# Side-chain replacements in a nanobody against a DUF2794 domain-containing protein

The site on this DUF2794 domain-containing protein mixes greasy and charged chemistry: leucines and aromatic rings lie beside arginines and aspartates. A binder has to cover the nonpolar surface without leaving the neighboring charges cut off from both water and a partner.

Target sequence: MDERIGAEPRSQDSSNRVVPFPTAPVVPQVAFDRSELRTLFNLYGRMVSAGEWRDYALDFRRDKAVFSIYRRSSETALFRVEKDPKLARRQGAYSVISAAGIVLKRGHDLARVLAVLEKPLRVV

Starting nanobody (VHH) sequence: QLQLVESGGGLVQAGGSMRLSCAASGTIYLDLMGWHRQAPGKQRELVAKIFGDVTYYDDSVKGRFTISRDNTKNTVYLQMNSLKVEDTAVYYCAALSLEGGPTIYWGQGTQVTVSS

Here is the predicted structure of the unmutated complex.
Amino acid sequence: MDERIGAEPRSQDSSNRVVPFPTAPVVPQVAFDRSELRTLFNLYGRMVSAGEWRDYALDFRRDKAVFSIYRRSSETALFRVEKDPKLARRQGAYSVISAAGIVLKRGHDLARVLAVLEKPLRVV
Amino acid sequence: QLQLVESGGGLVQAGGSMRLSCAASGTIYLDLMGWHRQAPGKQRELVAKIFGDVTYYDDSVKGRFTISRDNTKNTVYLQMNSLKVEDTAVYYCAALSLEGGPTIYWGQGTQVTVSS
């Protein structure tokens, strides 16, 4: 098993690794814009403060952008948030997908879709 | 066309402090910035990253290292306190810009050596 010296770990060869920055860009690519990233990181910051999440990865692909969320950097992502522009005029470009590959929420508004990841209202 | 230049590395005694700087040449806005390190014989690992005011730290440095950013100088810093011999590595600056499509930039690295 070859170790890549002086380069970022390859995501395909190290499935247990957290990819902290996207790999080299592929042209063309789908990306989250600045407003979308701000929305994602606001939620991420709250959930890290609550002790729920520990790390994230960004992946900008030809067909979609992916924000992955981890409890432990050596494990499979807890959730993925995807932006797929081809779905924008149908059920919505944004989706939240579980570790099992189940779509938990899809929609046109990123903030509303992300709400599925926030804890339910606490009832004392 | 954009270059990331690290500075501030060197030799420091265990328990000491050091501040790394990474300055970007050019006018491209950098959306995400961070620091990685590579110790001899080890894989490169994420140390810290920052987007806006949202920060992330590897568990091995949490509470000892602080990442911060000066947007007026397009510069990111890593304040390293309570340094340990295990922190010895080449430290690399990294950045992501969304202008004109997502582009990743890497610095050349700066050596940090912590002696006992």
């Amino acid at each position: 098993m070859d170790e890549r010296i002086g380069a970022e770990p390859r995501s395909q060869d190290s499935s247990n690794r957290v990819v902290p920055f996207p790999t080299a860009p592929v042209v063309p690519q789908v990306a989250f814009d600045r407003s979308e990233l701000r929305t994602l990181f606001n939620l991420y910051g709250r959930m890290v403060s609550a002790g729920e999440w520990r790390d994230y990865a960004l992946d900008f692909r030809r067909d979609k952008a992916v924000f992955s969320i981890y409890r432990r950097s050596s494990e499979t992502a807890l959730f993925r948030v995807e932006k797929d522009p081809k779905l924008a005029r149908r059920q919505g470009a944004y989706s939240v997908i579980s570790a099992a590959g189940i779509v938990l929420k899809r929609g046109h508004d990123l903030a509303r879709v992300l709400a599925v990841l926030e804890k339910p209202l606490r009832v004392v | 066309q954009l270059q990331l230049v690290e500075s501030g590395g060197g030799l420091v005694q265990a328990g000491g402090s050091m501040r790394l700087s990474c300055a970007a040449s050019g006018t491209i806005y950098l959306d995400l910035m961070g620091w990685h390190r590579q110790a001899p014989g080890k894989q490169r690992e994420l140390v810290a990253k920052i987007f806006g005011d949202v920060t992330y730290y590897d568990d091995s440095v949490k509470g000892r290292f602080t990442i911060s950013r000066d947007n007026t100088k397009n510069t990111v810093y890593l304040q390293m306190n309570s340094l340990k011999v295990e922190d010895t590595a080449v430290y690399y600056c990294a950045a992501l810009s969304l202008e004109g499509g997502p582009t990743i930039y890497w610095g050349q690295g700066t050596q940090v050596t912590v002696s006992s």

All structures here are computed rather than measured, so every effect on binding is a prediction. Each variant is made from, and ranked against, the incumbent, the best design up to that point. Numbering is sequential along each chain and follows no antibody scheme. All replacements are in the binder.

## I104->Y

Binder I104, in CDR3, rests against target P22, T23 and A24. Predicted binding with I104->Y worsens, and the starting design remains the incumbent. The variant cannot be placed reliably on the target, perhaps because the larger ring crowds this stretch of chain.

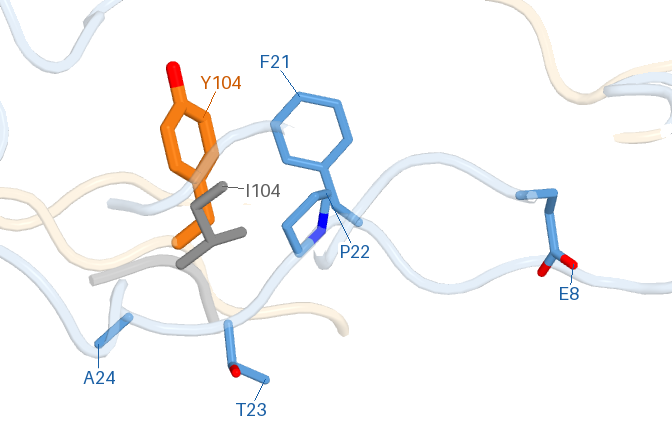
I104->Y is shown with the old side chain in gray, the new one in orange, and target E8, F21, P22, T23 and A24 in blue. Only one of the repeated predictions is pictured each time, with dashes for its possible hydrogen bonds; some don't hold up in repeat predictions, and the text doesn't count them.

## A95->T

The binder is changed by A95->T, at a CDR3 residue that only grazes target F21. What follows for modelled binding is impairment, and alanine stays. No dependable complex emerges, and so marginal a contact does not explain the loss.

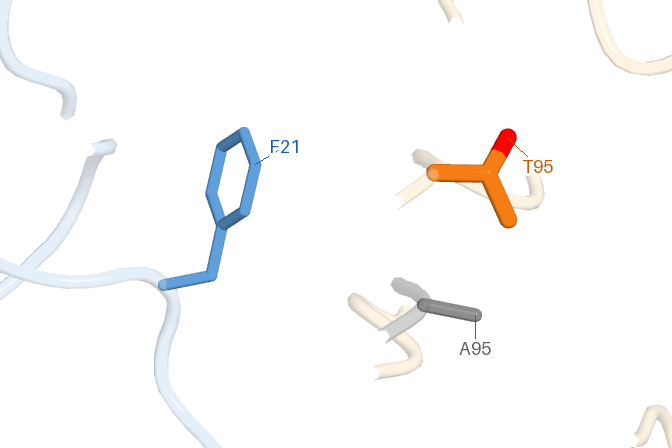
A95->T is shown beside target F21.

## E99->R

Binder E99, in CDR3, forms a salt bridge with target R34. For the E99->R variant, we'd expect binding to be weaker than the incumbent's. Its placement is uncertain, but reversing the charge probably turns attraction to R34 into repulsion.

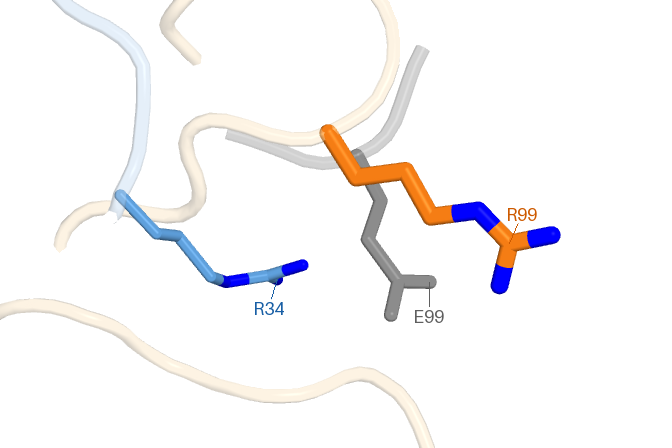
E99->R is shown near target R34, with the variant laid onto the earlier design's pose.

## Y29->T

Binder Y29, in CDR1, lies against target R34. Y29->T is likely a large improvement, and this variant becomes the incumbent. Threonine still touches R34, while the binder shifts and gives up contacts between its Y56 and target R54 and between its L96 and target P22. The smaller side chain may allow a fit that the ring obstructs, though the contacts alone do not account for so large a gain.

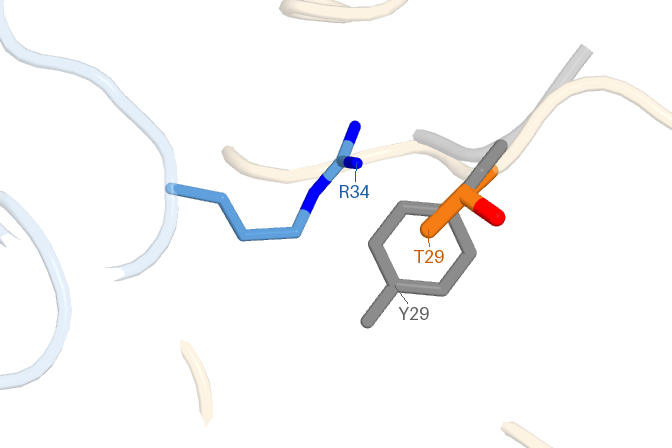
Y29->T is shown beside target R34.

## G52->D

Binder G52, in CDR2, makes no consistent contact with the target. Predicted binding with G52->D improves, and the replacement is carried forward. The aspartate forms a salt bridge with target R38, the probable source of the gain. As the pose adjusts, binder L98 gains contact with target F60, and binder Y56 trades a hydrogen bond to target D55 for one to target S73.

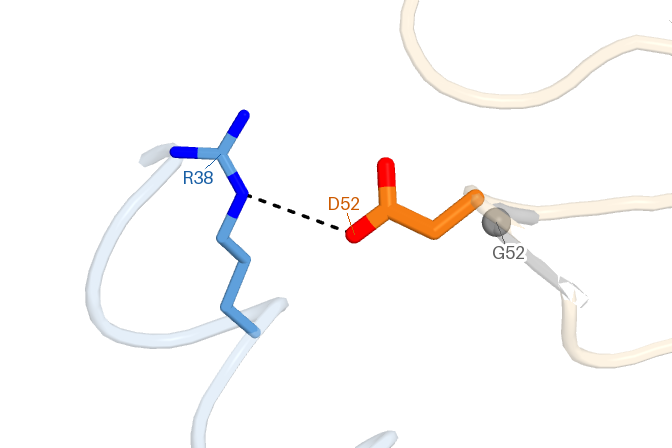
G52->D is shown beside target R38.

## D31->S and Y56->R

Binder D31, in CDR1, pairs with the charge of target R34, while binder Y56, in CDR2, touches target D55 and hydrogen-bonds to S73. The binder is changed by D31->S and Y56->R. What follows for computed binding is severe impairment, and neither is kept.

The arginine makes a salt bridge to target D55 and a hydrogen bond to the backbone of target R54, but the serine only brushes target R34 and L37. In the shifted pose, binder V54 leaves target G45 and binder L98 leaves target R34. The losses around R34 may outweigh the new ion pair, although the two replacements cannot be judged separately.

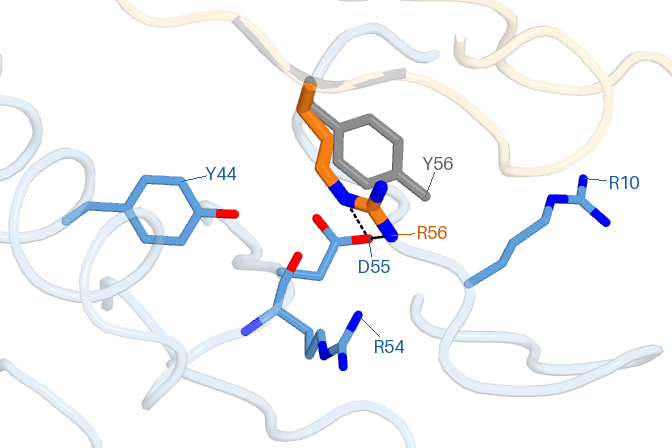
Y56->R is shown with target R10, Y44, R54 and D55, with the old binder laid onto the new pose.

## G100->Y

Binder G100, in CDR3, has no lasting partner on the target. For the G100->Y variant, we'd expect binding to be much weaker than the incumbent's. Tyrosine finds no partner either, and the binder moves so that its P102 reaches target Q29 while its L98 loses target R34. Glycine permits backbone angles that other residues resist, so the loop may need it for shape.

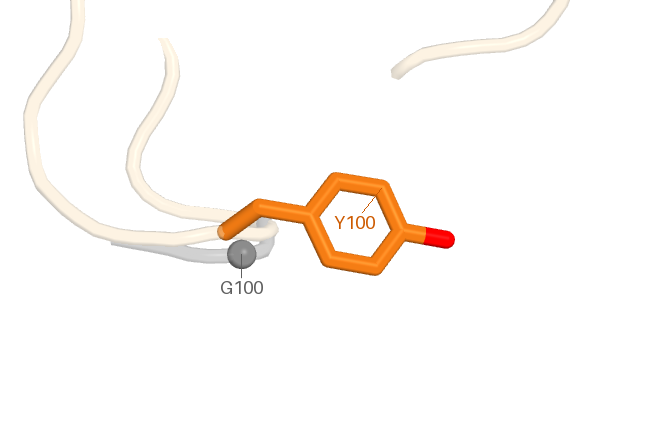
G100->Y is shown with the old binder laid onto the new pose and no target residue close enough to draw.

## V54->L and Y56->F

In CDR2, binder V54 sits against target F41, Y44 and G45, and binder Y56 meets target D55 and S73. Combining V54->L with Y56->F is likely a major setback, and the incumbent stands.

The leucine now touches target F41 and N42, and the phenylalanine moves to target F41 and Y44. Binder K49 loses its salt bridge to target D55 and its bond to the backbone of target Y56, though it gains another hydrogen bond to that tyrosine. Target R34 exchanges binder T29 for binder F51 and D52. This broad rearrangement suggests that the pair does not fit the original seating of CDR2.

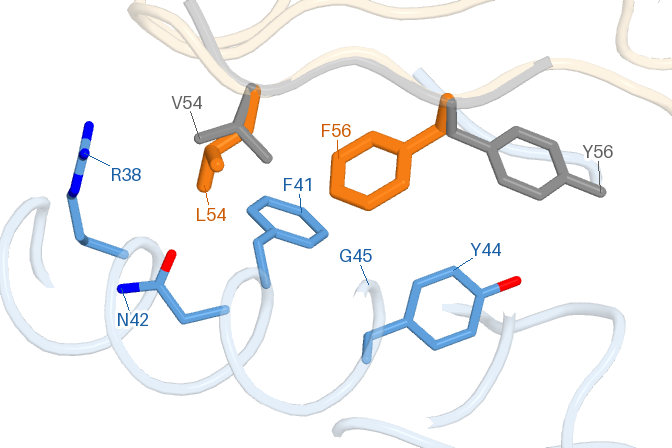
V54->L and Y56->F are shown with target R38, F41, N42, Y44 and G45, with the old binder laid onto the new pose.

## T29->E and L98->F

Binder T29 touches target R34, and binder L98, in CDR3, nestles among target D33, R34, L37 and F60. Predicted binding with T29->E and L98->F worsens sharply, so both are dropped. No trustworthy pose results. Either larger side chain could crowd the surroundings of R34, even though glutamate offers a complementary charge.

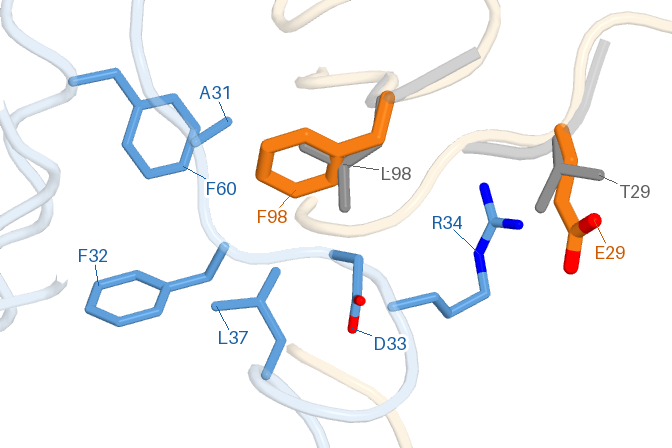
T29->E and L98->F are shown near target D33, R34, L37 and F60, with the variant laid onto the earlier design's pose.

## K49->I and F51->Q

In CDR2, binder K49 forms a salt bridge with target D55 and a hydrogen bond to the backbone of target Y56, while binder F51 covers target L37, R38 and F41. The binder is changed by K49->I and F51->Q. The predicted consequence is heavy impairment, and the incumbent is unchanged. The complex has no well-defined geometry. Removing a paired charge and making a greasy contact polar could each be responsible.

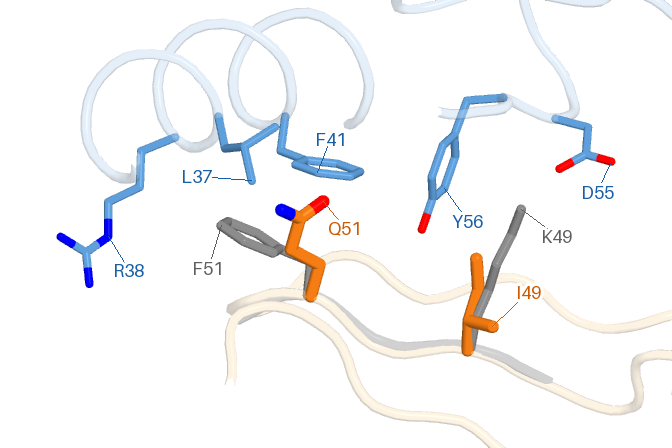
K49->I and F51->Q are shown with target L37, R38, F41, D55 and Y56, with the variant laid onto the earlier design's pose.

## L32->F and Y56->W

Binder L32, in CDR1, lightly touches target Y56 and L58, while the binder's own Y56 contacts target D55 and S73. For the variant with L32->F and Y56->W, we'd expect binding to be far weaker than the incumbent's. It finds no convincing position on the target. Added bulk is a plausible cause at either site.

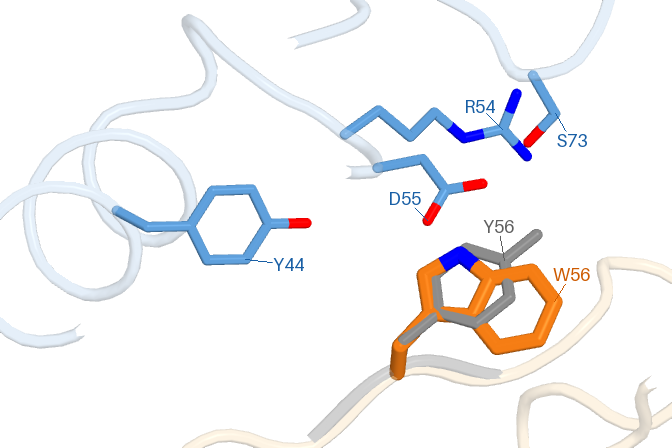
Y56->W is shown with target Y44, R54, D55 and S73, with the variant laid onto the earlier design's pose.

## P102->A

Binder P102, in CDR3, leans on target A31 and F60. P102->A is likely a large setback, so proline is retained. Alanine keeps F60 but loses A31 as the binder shifts. The proline ring probably supplies both nonpolar surface and loop stiffness.

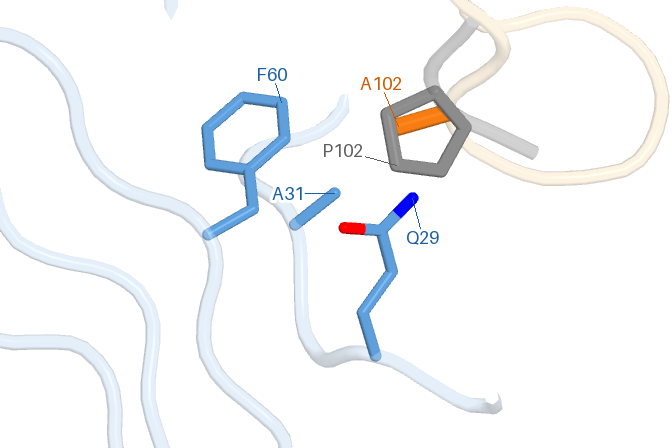
P102->A is shown with target Q29, A31 and F60.

## D52->E and L98->I

Binder D52 pairs with target R38, and binder L98 contacts target D33, R34, L37 and F60. Modelled binding with D52->E and L98->I improves, and this variant becomes the incumbent.

Glutamate keeps the salt bridge and also lies against R38, while isoleucine retains leucine's partners. In the adjusted pose, binder Y56 regains its hydrogen bond to target D55, and binder P102 reaches target Q29. Longer reach at one position or different branching at the other may help, but neither can be credited alone.

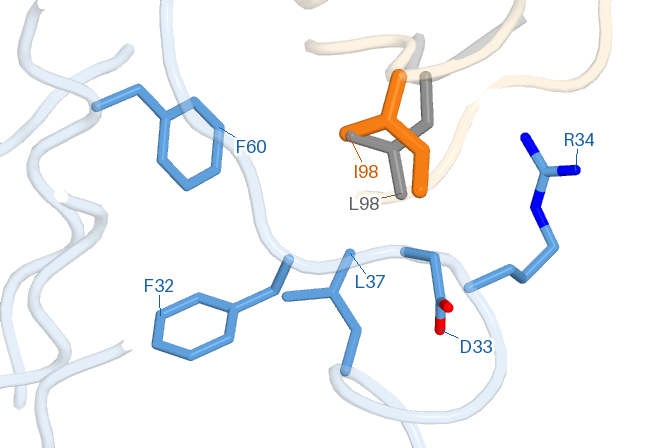
L98->I is shown with target F32, D33, R34, L37 and F60, with the old binder laid onto the new pose.

## F51->I

The binder is changed by F51->I, where its ring spans target L37, R38 and F41. What follows for predicted binding is marked impairment, and phenylalanine stays. The pose shifts and isoleucine reaches only F41, suggesting that a smaller hydrophobic group cannot cover this helix face.

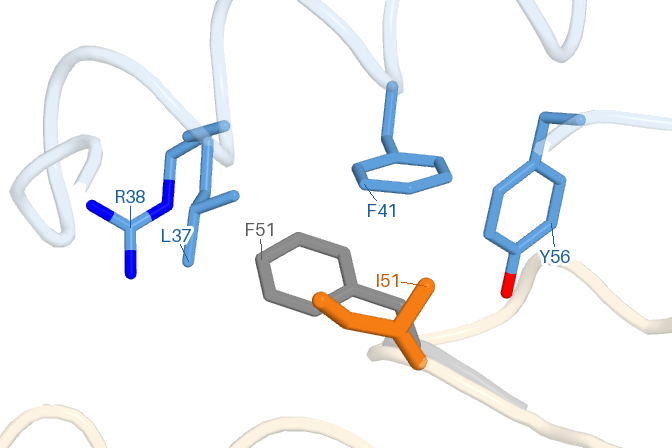
F51->I is shown with target L37, R38, F41 and Y56.

## D31->Y

Binder D31 holds a salt bridge to target R34. For the D31->Y variant, we'd expect binding to be much weaker than the incumbent's. No reliable arrangement is found. Loss of the negative charge is a likely reason, and would also fit the earlier variant containing serine here.

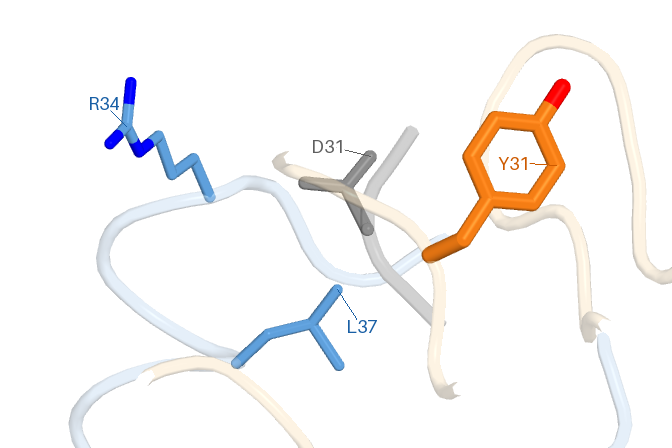
D31->Y is shown with target R34 and L37.

## I98->T

Binder I98 fills the space among target D33, R34, L37 and F60. I98->T is likely a setback and is not adopted. The binder shifts, and threonine only skims these residues and target F32. It is branched like isoleucine, but probably too small and polar for the space.

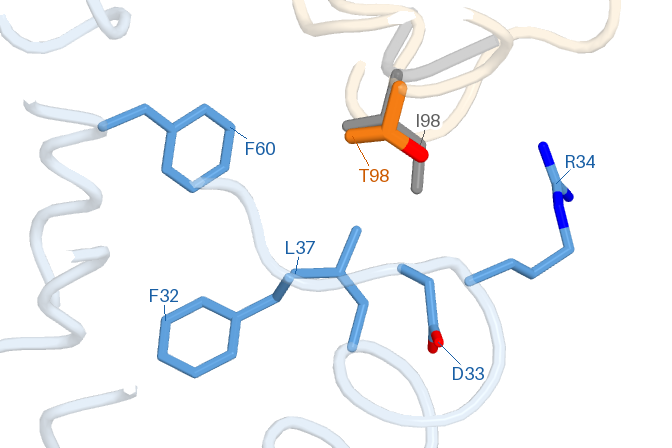
I98->T is shown with target F32, D33, R34, L37 and F60.

## Y56->F

Binder Y56 rests on target D55 and hydrogen-bonds to it. Predicted binding with Y56->F holds, and the incumbent keeps its place. In a shifted pose, phenylalanine lies against target R54 and D55, so the hydroxyl appears dispensable. This points to V54->L, or the combination, as the problem in the earlier pair, although that variant has a different parent.

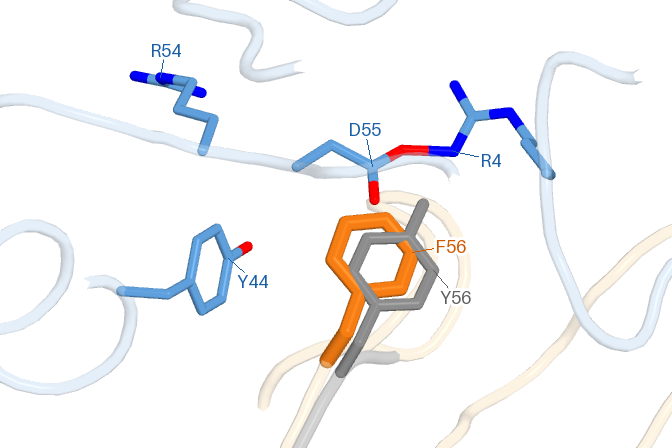
Y56->F is shown with target R4, Y44, R54 and D55.

## The design with Y29->T, G52->E and L98->I

The best design overall carries these three replacements. Its predicted binding is far better than that of the start, and its interface is modelled with confidence.

Final sequence: QLQLVESGGGLVQAGGSMRLSCAASGTITLDLMGWHRQAPGKQRELVAKIFEDVTYYDDSVKGRFTISRDNTKNTVYLQMNSLKVEDTAVYYCAALSIEGGPTIYWGQGTQVTVSS

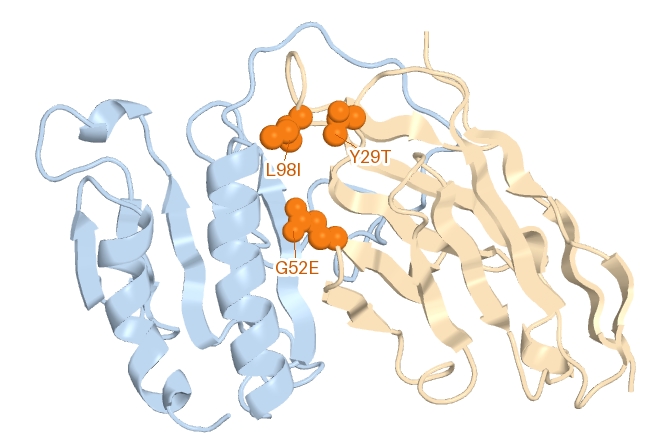
The whole final complex is shown with the target in pale blue, the binder in pale orange, and side chains that differ from the start as orange spheres.

## What this target wants from a binder

The predictions favor acidic side chains facing the target's helical arginines: binder D31 for target R34, and glutamate or aspartate at binder position 52 for target R38. Along the target strand, binder K49 pairs with target D55 and binder D59 with target R54, though no variant isolates either.

The favored nonpolar contacts are specific in shape. Binder F51 spreads an aromatic ring over the helix, with binder V54 alongside. Isoleucine or leucine at binder position 98 fits against target L37 and F60, and binder P102 covers target A31 and F60. Elsewhere in the binder, threonine is much preferred to tyrosine at 29, and either tyrosine or phenylalanine serves at 56.

The predictions argue against removing the binder's acid at 31, reversing its charge at 99, or shrinking its side chains at 51, 98 and 102. They also disfavor the bulkier residues tried at binder positions 95, 100 and 104.